# Point mutations in a minibinder against N-(5'-phosphoribosyl)anthranilate isomerase

The target was a bacterial N-(5'-phosphoribosyl)anthranilate isomerase.

Target sequence: MVKVKICGITDLRDALKAHELGADFVGFIFFENSPRRMDVEHARVIIEDLPEDLAKVGLFFNQDFENVKSTAGKCHLDIIQLHGDEDPDYCRRLSGDFRIIKSFKVKDDSSLKVVDDYDEVDYYLFDTYLEGVPGGTGVSFDWDIISGRPFKKPVFLAGGLTPGNVREAINKAFPYAVDVASGVERSPGKKDYRLLKEFIYNAKKI

Starting binder sequence: MEELRERLREIAEELREAAKGITSEEEVEEEVREFQELFNRAVESLGVSDREEIEELFEVFFARFLAVLKQELKWRQR

The two are predicted to dock like this:
């Protein structure tokens, strides 16, 4: 059964509902140019009230190494998602202390040439590339780009996923997990519970 | 070949659920053997004979499956 990550959580009720519906991961965004950005102290308070079996992922974008470690420690994050241009050496320095997702923006086959250089991460995440926009665009990339690839790490599939397309995405890309933010929202950072339910049900049905 | 791809996806999903409890290299080896056996049965059952295409499918699905097993074991050992 594929795993589900609900990203861009901004309040406790949405995270608890996602978990109730069967989500395996929730994501908190800590970079400035996101409408879903969380204050560190507010995220910490939310996370303290979440079930232990719900994985807590913090998303960072080209941020100072010490600030990433400090935020992850303060919030008790289970996983760090590096969503920028962080290189393999940056990832290696974190790998002793945290589980790591490294995100890659996929435009075409050439976007994947560097993926094997990231040996010191725990997961890969593939998201849609749009010039000048950090992730969460609501647009999907061609999943056939990754469908025939034998990646060395479990794969999170992201980028433009919705209740309506998630089954096709899973069937083509064969991911370990699917990741969704805007596709299950009524507005940025606020989840729509009907869309959450439909997405998680469609992703996890066999 | 499309039928084989669907069978491999089903096999990998089923064995991935079994992998959640893996705590040792011995258990990883057992799951690897089971994947190989189920793959071989699927190839025989479906009568697929294009060895090059069969080998390509095996490499992709096996690598994806093994990546999950190794990650599950790593978590148990951390």
């Amino acid at each position: 059964m594929v795993k589900v990550k609900i990203c861009g959580i901004t309040d406790l009720r949405d995270a608890l509902k996602a978990h109730e519906l069967g989500a395996d991961f929730v994501g908190f965004i800590f970079f400035e140019n996101s409408p879903r950005r969380m204050d560190v102290e507010h995220a910490r308070v939310i996370i303290e009230d979440l079930p232990e079996d719900l994985a807590k992922v913090g998303l960072f974008f080209n941020q100072d190494f010490e600030n990433v470690k400090s935020t992850a420690g303060k919030c008790h994050l289970d996983i760090i998602q590096l969503h920028g241009d962080e290189d393999p050496d940056y990832c290696r320095r974190l790998s002793g202390d945290f589980r790591i997702i490294k995100s890659f923006k996929v435009k075409d086959d050439s976007s994947l040439k560097v993926v094997d250089d990231y040996d010191e991460v725990d997961y890969y995440l593939f998201d849609t590339y749009l010039e000048g926009v950090p992730g969460g665009t609501g647009v999907s990339f061609d999943w056939d780009i990754i469908s025939g690839r034998p990646f060395k790490k479990p794969v999170f599939l992201a980028g433009g996923l919705t209740p309506g397309n998630v089954r096709e995405a899973i069937n083509k890309a064969f991911p370990y997990a699917v990741d969704v933010a805007s596709g299950v929202e009524r507005s940025p950072g606020k989840k729509d519970y009907r869309l959450l339910k439909e997405f998680i049900y469609n992703a996890k049905k066999i | 070949m499309e039928e084989l791809r669907e069978r491999l996806r089903e096999i990998a999903e089923e064995l991935r659920e079994a992998a959640k409890g893996i705590t040792s290299e011995e258990e990883v080896e057992e799951e690897v053997r089971e994947f190989q056996e189920l793959f071989n049965r699927a190839v025989e059952s479906l009568g697929v004979s294009d060895r090059e295409e069969i080998e390509e499918l095996f490499e992709v699905f096996f690598a994806r499956f093994l990546a999950v097993l190794k990650q599950e074991l790593k978590w148990r050992q951390r």

All structures and binding outcomes were predicted by computation, and none was measured.

## Glutamate 72 to tyrosine

The first mutant changed glutamate 72 to tyrosine in the starting binder, the initial baseline. Glu72, in helix 3, only grazed the target's Tyr176. Following this mutation, the binder was predicted to bind far less tightly. No reliable pose emerged, and the glutamate's slight contact did not explain the loss. The baseline was retained.

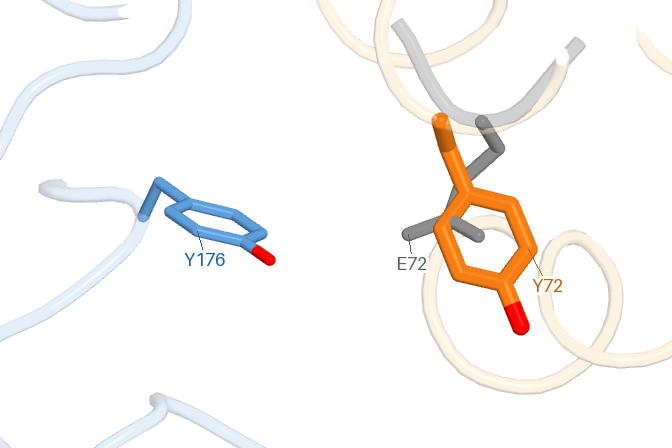
Glutamate 72 to tyrosine near target Tyr176, overlaid on the baseline pose, with the old side chain gray, the new one orange and target residues blue. Each close-up shows one of several predicted models, with close polar atoms joined by dashes; the text follows the consensus of the predictions, so the two can differ.

## Arginine 78 to lysine

Arg78, at the binder's C-terminus, brushed the target's Ser95, Phe98, Arg99 and Asp122. Carrying lysine there, the binder was expected to attach with about equal firmness. Lys78 made no persistent target contact, suggesting that this position contributed little. Arginine was kept.

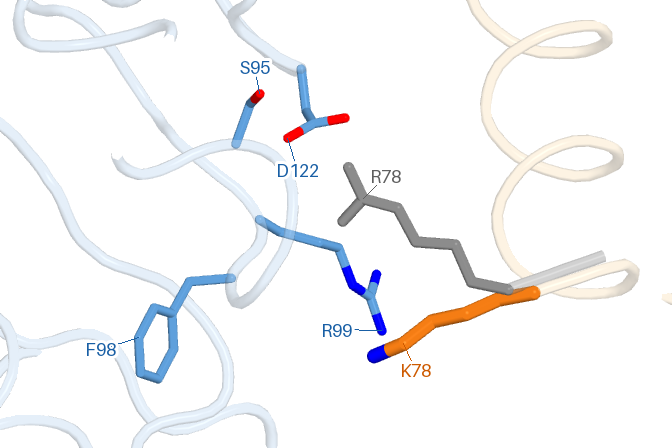
Arginine 78 to lysine, with target Ser95, Phe98, Arg99 and Asp122.

## Glutamine 71 to valine

Gln71, in helix 3, hydrogen-bonded to the target's Asp122 and rested against it, Tyr123 and Pro154. With valine substituted, the complex was predicted to be more stable. Val71 kept the Tyr123 and Pro154 contacts, whose rings probably suited a compact nonpolar neighbor. The binder's Trp75 took over hydrogen bonding to Asp122 and reached the target's Phe98, while binder Ala67 shifted from target Lys152 to Pro154. This mutant became the baseline.

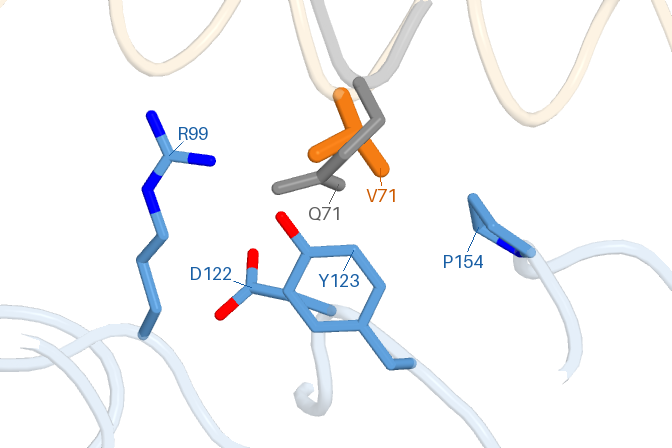
Glutamine 71 to valine, with target Arg99, Asp122, Tyr123 and Pro154.

## Glutamate 13 to tyrosine

Glu13, in the binder's helix 1, hydrogen-bonded to the backbone of the target's Met1. The tyrosine mutant's modelled grip was tighter than the baseline's. Tyr13 lay against target Met1, Val2, Ile170 and Phe174, formed a backbone-to-backbone hydrogen bond with Met1, and bonded to the Pro175 backbone. Its ring likely covered a hydrophobic patch that glutamate had left unused, with the hydroxyl supplying a polar anchor. The mutation was carried forward.

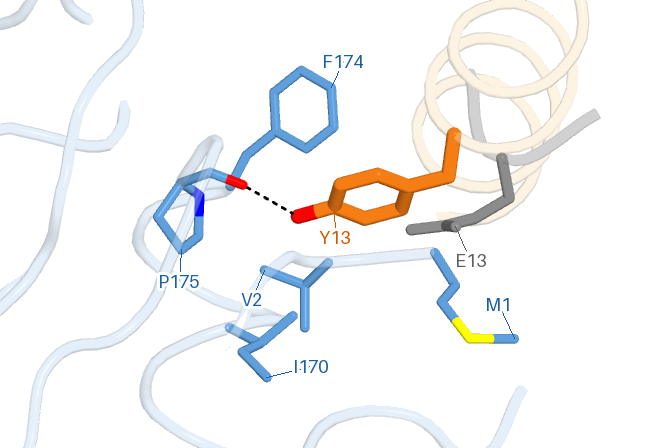
Glutamate 13 to tyrosine, with target Met1, Val2, Ile170, Phe174 and Pro175.

## Alanine 63 to threonine

Ala63, in helix 3, touched the target's Pro150. After mutation to threonine, the binder was predicted to bind more tightly. Thr63 contacted both Pro150 and Lys152 of the target. The binder's Glu59 also reached Pro150, and its Ala67 regained Lys152. The slightly larger side chain probably fitted this target loop more closely. Threonine joined the baseline.

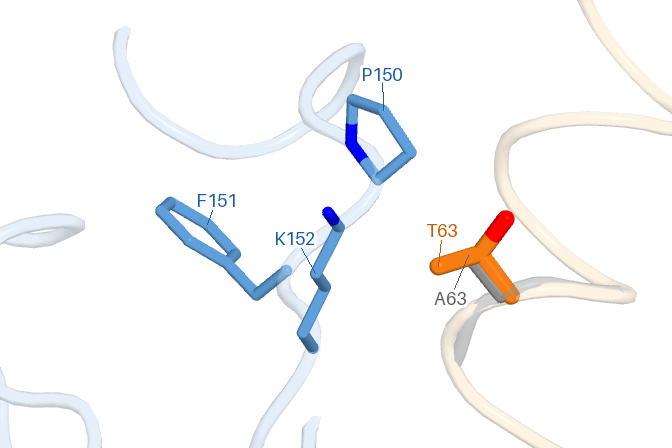
Alanine 63 to threonine, with target Pro150, Phe151 and Lys152.

## Arginine 16 to methionine

Arg16, in helix 1, leaned on the target's Tyr176. With methionine in its place, the binder was expected to attach more firmly. Met16 packed against target Phe174 instead, and the binder's Glu17 gained a salt bridge to target Lys3. A flexible, uncharged side chain plausibly suited the phenyl ring, and removing a positive charge may have favored the neighboring ion pair. This mutant became the baseline.

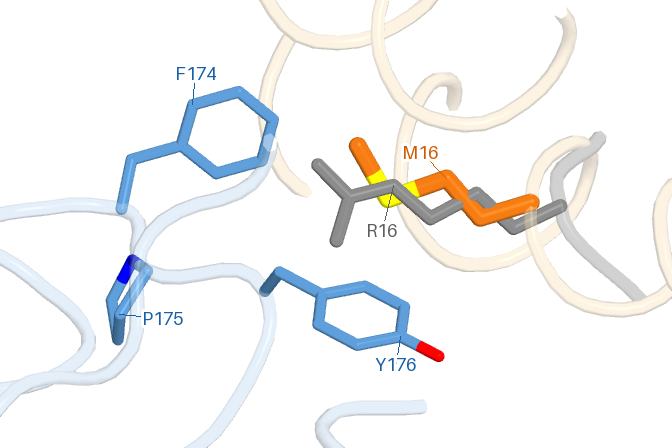
Arginine 16 to methionine, with target Phe174, Pro175 and Tyr176.

## Arginine 9 to asparagine

Arg9, in helix 1, hydrogen-bonded to the backbone of the target's Asn171 and lay against that residue and Phe174. Once the binder acquired asparagine there, the computed complex was less stable. Asn9 kept only the Phe174 contact, and the binder's Met16 lost its own contact with that ring. Asparagine was probably too short to reach Asn171. Arginine was retained.

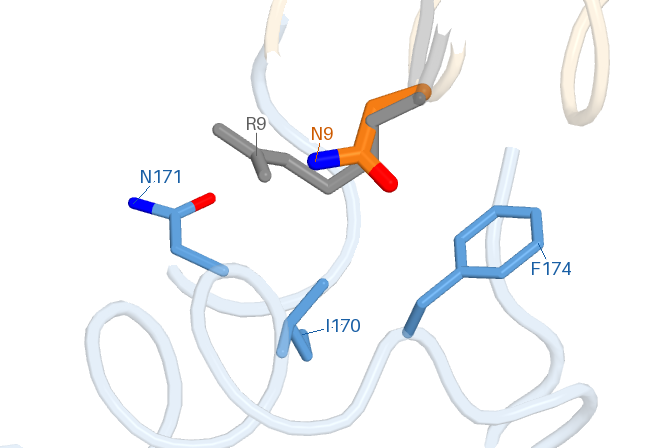
Arginine 9 to asparagine, with target Ile170, Asn171 and Phe174.

## Glutamate 72 to histidine

In the current baseline, the binder's Glu72 made only glancing contact with the target's Arg99 and Tyr176. The histidine mutant's predicted grip was about as tight as before. His72 just brushed Tyr176. The negative charge thus seemed dispensable, at least when another small polar group replaced the carboxylate. The mutation was not adopted.

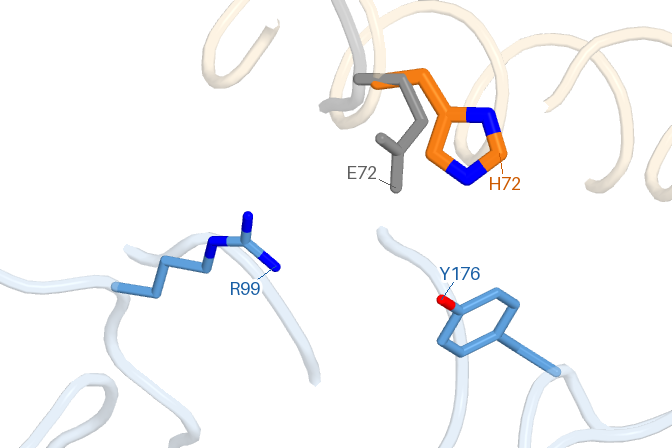
Glutamate 72 to histidine, with target Arg99 and Tyr176.

## Tyrosine 13 to tryptophan

The binder's Tyr13 now packed against target Met1, Val2, Ile170, Phe174 and Pro175, with hydrogen bonds to the Met1 and Pro175 backbones. Following mutation to tryptophan, the binder was predicted to bind less tightly. Trp13 still touched Met1, Ile170 and Phe174 but made neither hydrogen bond, and binder Arg64 lost its bond to the target's Ser147 backbone. The larger ring apparently could not reproduce tyrosine's fit. Tyrosine stayed.

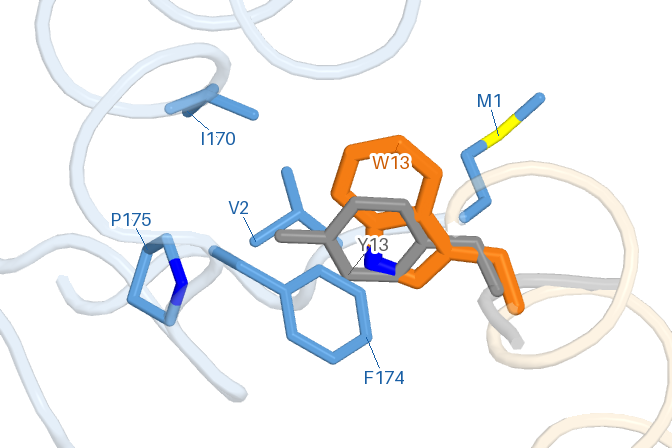
Tyrosine 13 to tryptophan, with target Met1, Val2, Ile170, Phe174 and Pro175.

## Arginine 9 to tyrosine

This mutant replaced the binder's Arg9, which bonded to the target's Asn171 backbone and touched Phe174. Carrying tyrosine, the binder was expected to attach far less firmly. Tyr9 lost Asn171 and settled against target Ile170 and Phe174, while binder Tyr13 lost Ile170. Both replacements at position 9 had given up the backbone bond, and the rigid ring may also have competed with Tyr13 for space. The baseline was unchanged.

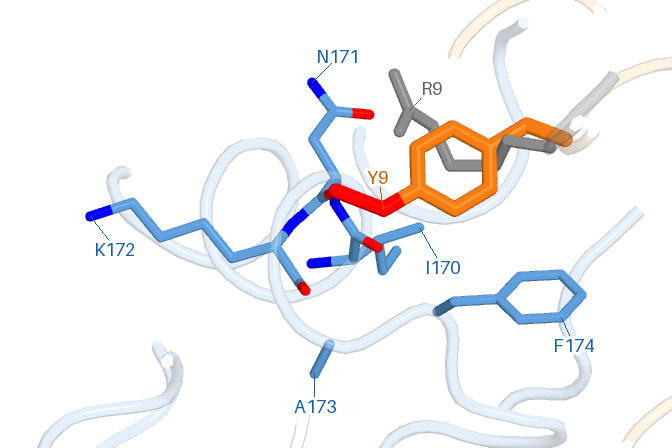
Arginine 9 to tyrosine, with target Ile170, Asn171, Lys172, Ala173 and Phe174.

## Glutamate 72 to valine

The binder's Glu72, marginally in contact with target Arg99 and Tyr176, was next changed to valine. The complex was predicted to be far less stable. As with tyrosine, no dependable pose was obtained, so contacts offered no explanation. Since histidine had been tolerated, the position may have disfavored more hydrophobic residues. Glutamate was kept.

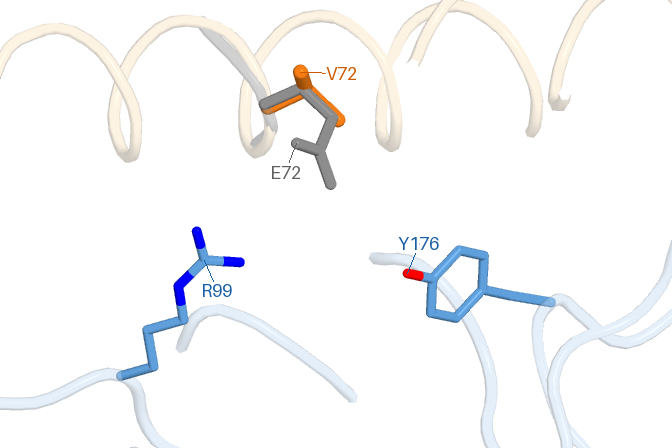
Glutamate 72 to valine, overlaid on the baseline pose, with target Arg99 and Tyr176.

## Arginine 64 to glutamate

Arg64, in helix 3, hydrogen-bonded to the backbones of target Ile146, Ser147, Arg149, Ala173 and Phe174, and packed against Phe151 and Phe174. The glutamate mutant's modelled grip was far looser. Glu64 still touched Phe174 but bonded instead to the backbones of target Val155 and Tyr176. Binder Val60 lost target Arg149, and binder Thr63 and Ala67 lost Lys152, although binder Glu10 gained target Ile206. Arginine had probably donated hydrogen bonds to a cluster of carbonyl oxygens, which a carboxylate could not do. The mutation was discarded.

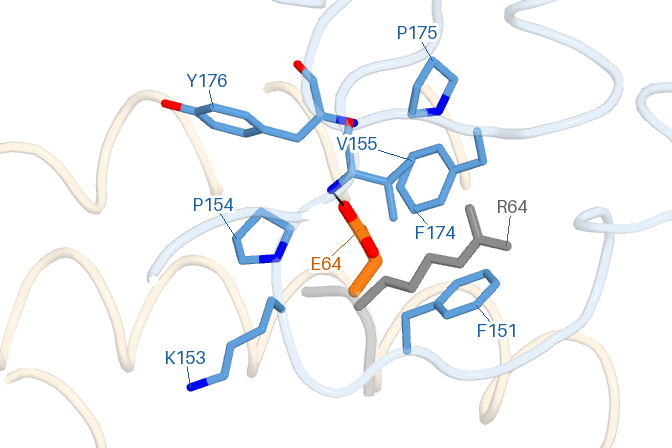
Arginine 64 to glutamate, with target residues including Phe151, Val155, Phe174 and Tyr176.

## Tyrosine 13 to phenylalanine

This mutation removed only the hydroxyl of the binder's Tyr13, the residue that spanned the target patch from Met1 to Pro175. The resulting binder was predicted to bind less tightly. Phe13 contacted target Val2, Ile170 and Phe174 but lost Met1 and Pro175, along with their hydrogen bonds. The salt bridge from binder Glu17 to target Lys3 also disappeared. The hydroxyl therefore seemed to hold the ring in position, and tyrosine was retained.

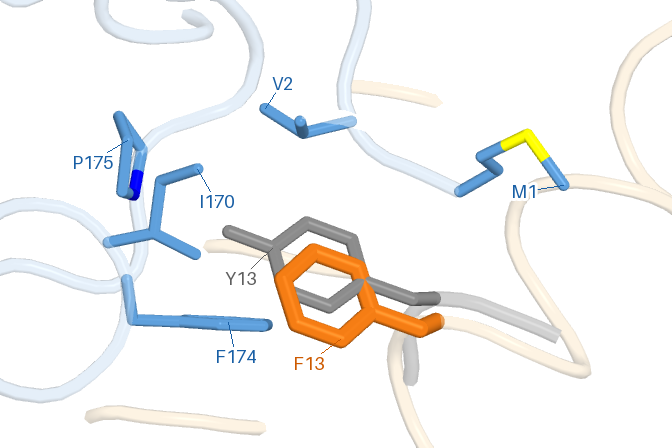
Tyrosine 13 to phenylalanine, with target Met1, Val2, Ile170, Phe174 and Pro175.

## Phenylalanine 61 to glutamate

Phe61, in helix 3, rested against the target's Phe174. With glutamate there, the binder was expected to attach far less firmly. Glu61 still touched Phe174, but binder Met16 no longer did, and binder Arg9 stopped packing against target Asn171. Contact with target Pro150 passed from binder Glu59 to Val60. A charge in place of the ring likely disrupted the hydrophobic cluster around Phe174. The baseline stood.

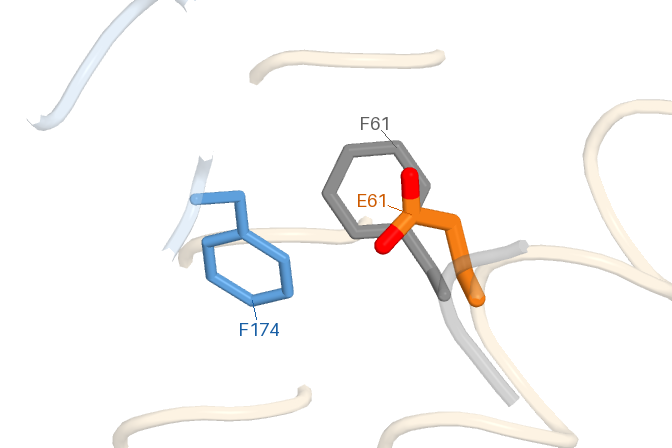
Phenylalanine 61 to glutamate, with target Phe174.

## Tyrosine 13 to arginine

The binder's Tyr13, seated among target Met1, Val2, Ile170, Phe174 and Pro175, was changed to arginine. The computed complex was far less stable. Arg13 merely grazed Met1. Binder Glu17 lost its salt bridge to target Lys3, and binder Arg64 stopped packing against Phe174. A flexible cation seemed poorly matched to this largely nonpolar patch, and the mutation was not kept.

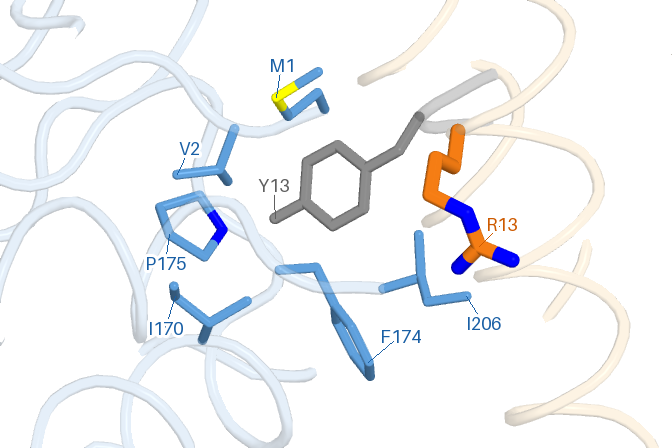
Tyrosine 13 to arginine, with target residues including Met1, Val2, Ile170, Phe174 and Pro175.

## Lysine 74 to glutamate

Lys74, in helix 3, formed a salt bridge with the target's Asp122. The glutamate mutant's predicted grip was looser than before. Glu74 formed a salt bridge and a backbone hydrogen bond with target Arg99 but sat near the like-charged Asp122, while binder Arg78 approached the like-charged Arg99. Binder Trp75 lost target Phe98 and its bond to Asp122, and the bridge from binder Glu17 to target Lys3 broke. These costs probably outweighed the new ion pair. Lysine was retained.

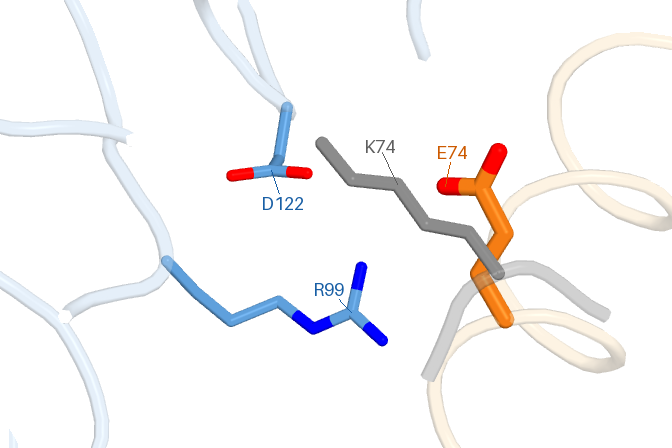
Lysine 74 to glutamate, with target Arg99 and Asp122.

## Phenylalanine 61 to tyrosine

This mutation added a hydroxyl to the binder's Phe61, which lay against target Phe174. The binder was then predicted to bind about as tightly as the baseline. Tyr61 made the same contact, suggesting that the aromatic ring was the feature that mattered. Phenylalanine was kept.

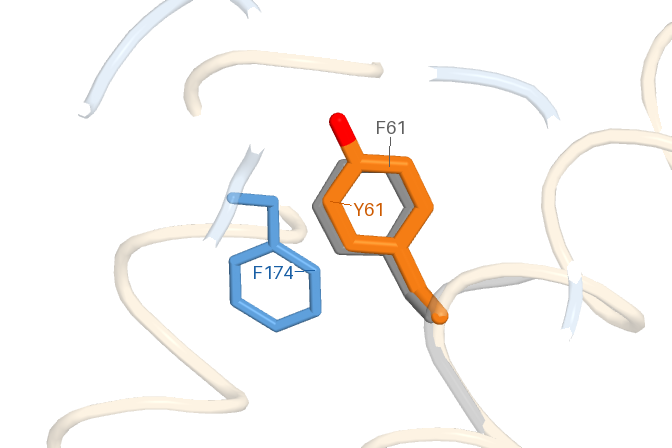
Phenylalanine 61 to tyrosine, with target Phe174.

## Best design and target preferences

The best design combined glutamine 71 to valine, glutamate 13 to tyrosine, alanine 63 to threonine and arginine 16 to methionine. It was predicted to bind far more tightly than the starting binder, with a confidently modelled interface.

Final binder sequence: MEELRERLREIAYELMEAAKGITSEEEVEEEVREFQELFNRAVESLGVSDREEIEELFEVFFTRFLAVLKVELKWRQR

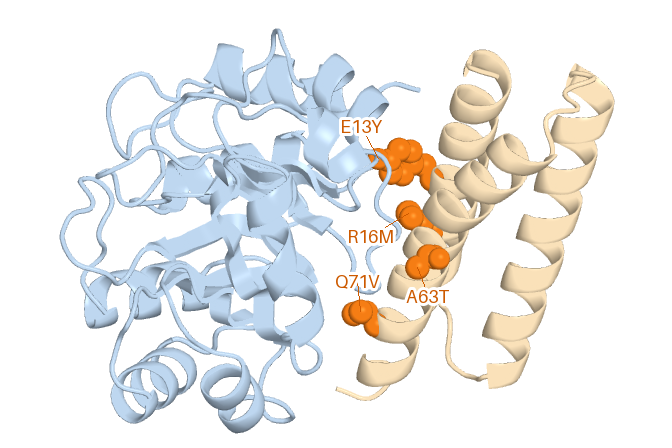
The whole final complex, with the target pale blue, the binder pale orange and side chains that differ from the start as orange spheres.

The predictions favored a binder that surrounded the target's Phe174 with nonpolar side chains, including methionine at binder position 16 and phenylalanine or tyrosine at 61. Position 13 called specifically for tyrosine, which combined hydrophobic packing with hydrogen bonding to the target backbone. Arginines at 64 and 9 supplied further backbone anchors. Along helix 3, the models preferred threonine at 63 against target Pro150 and Lys152, valine at 71 against Tyr123 and Pro154, and lysine at 74 opposite Asp122.

The predictions disfavored glutamate at binder positions 61, 64 and 74, asparagine or tyrosine at 9, and tryptophan, phenylalanine or especially arginine at 13. Sparse contact did not guarantee tolerance: position 78 accepted lysine, whereas position 72 accepted histidine but neither tyrosine nor valine.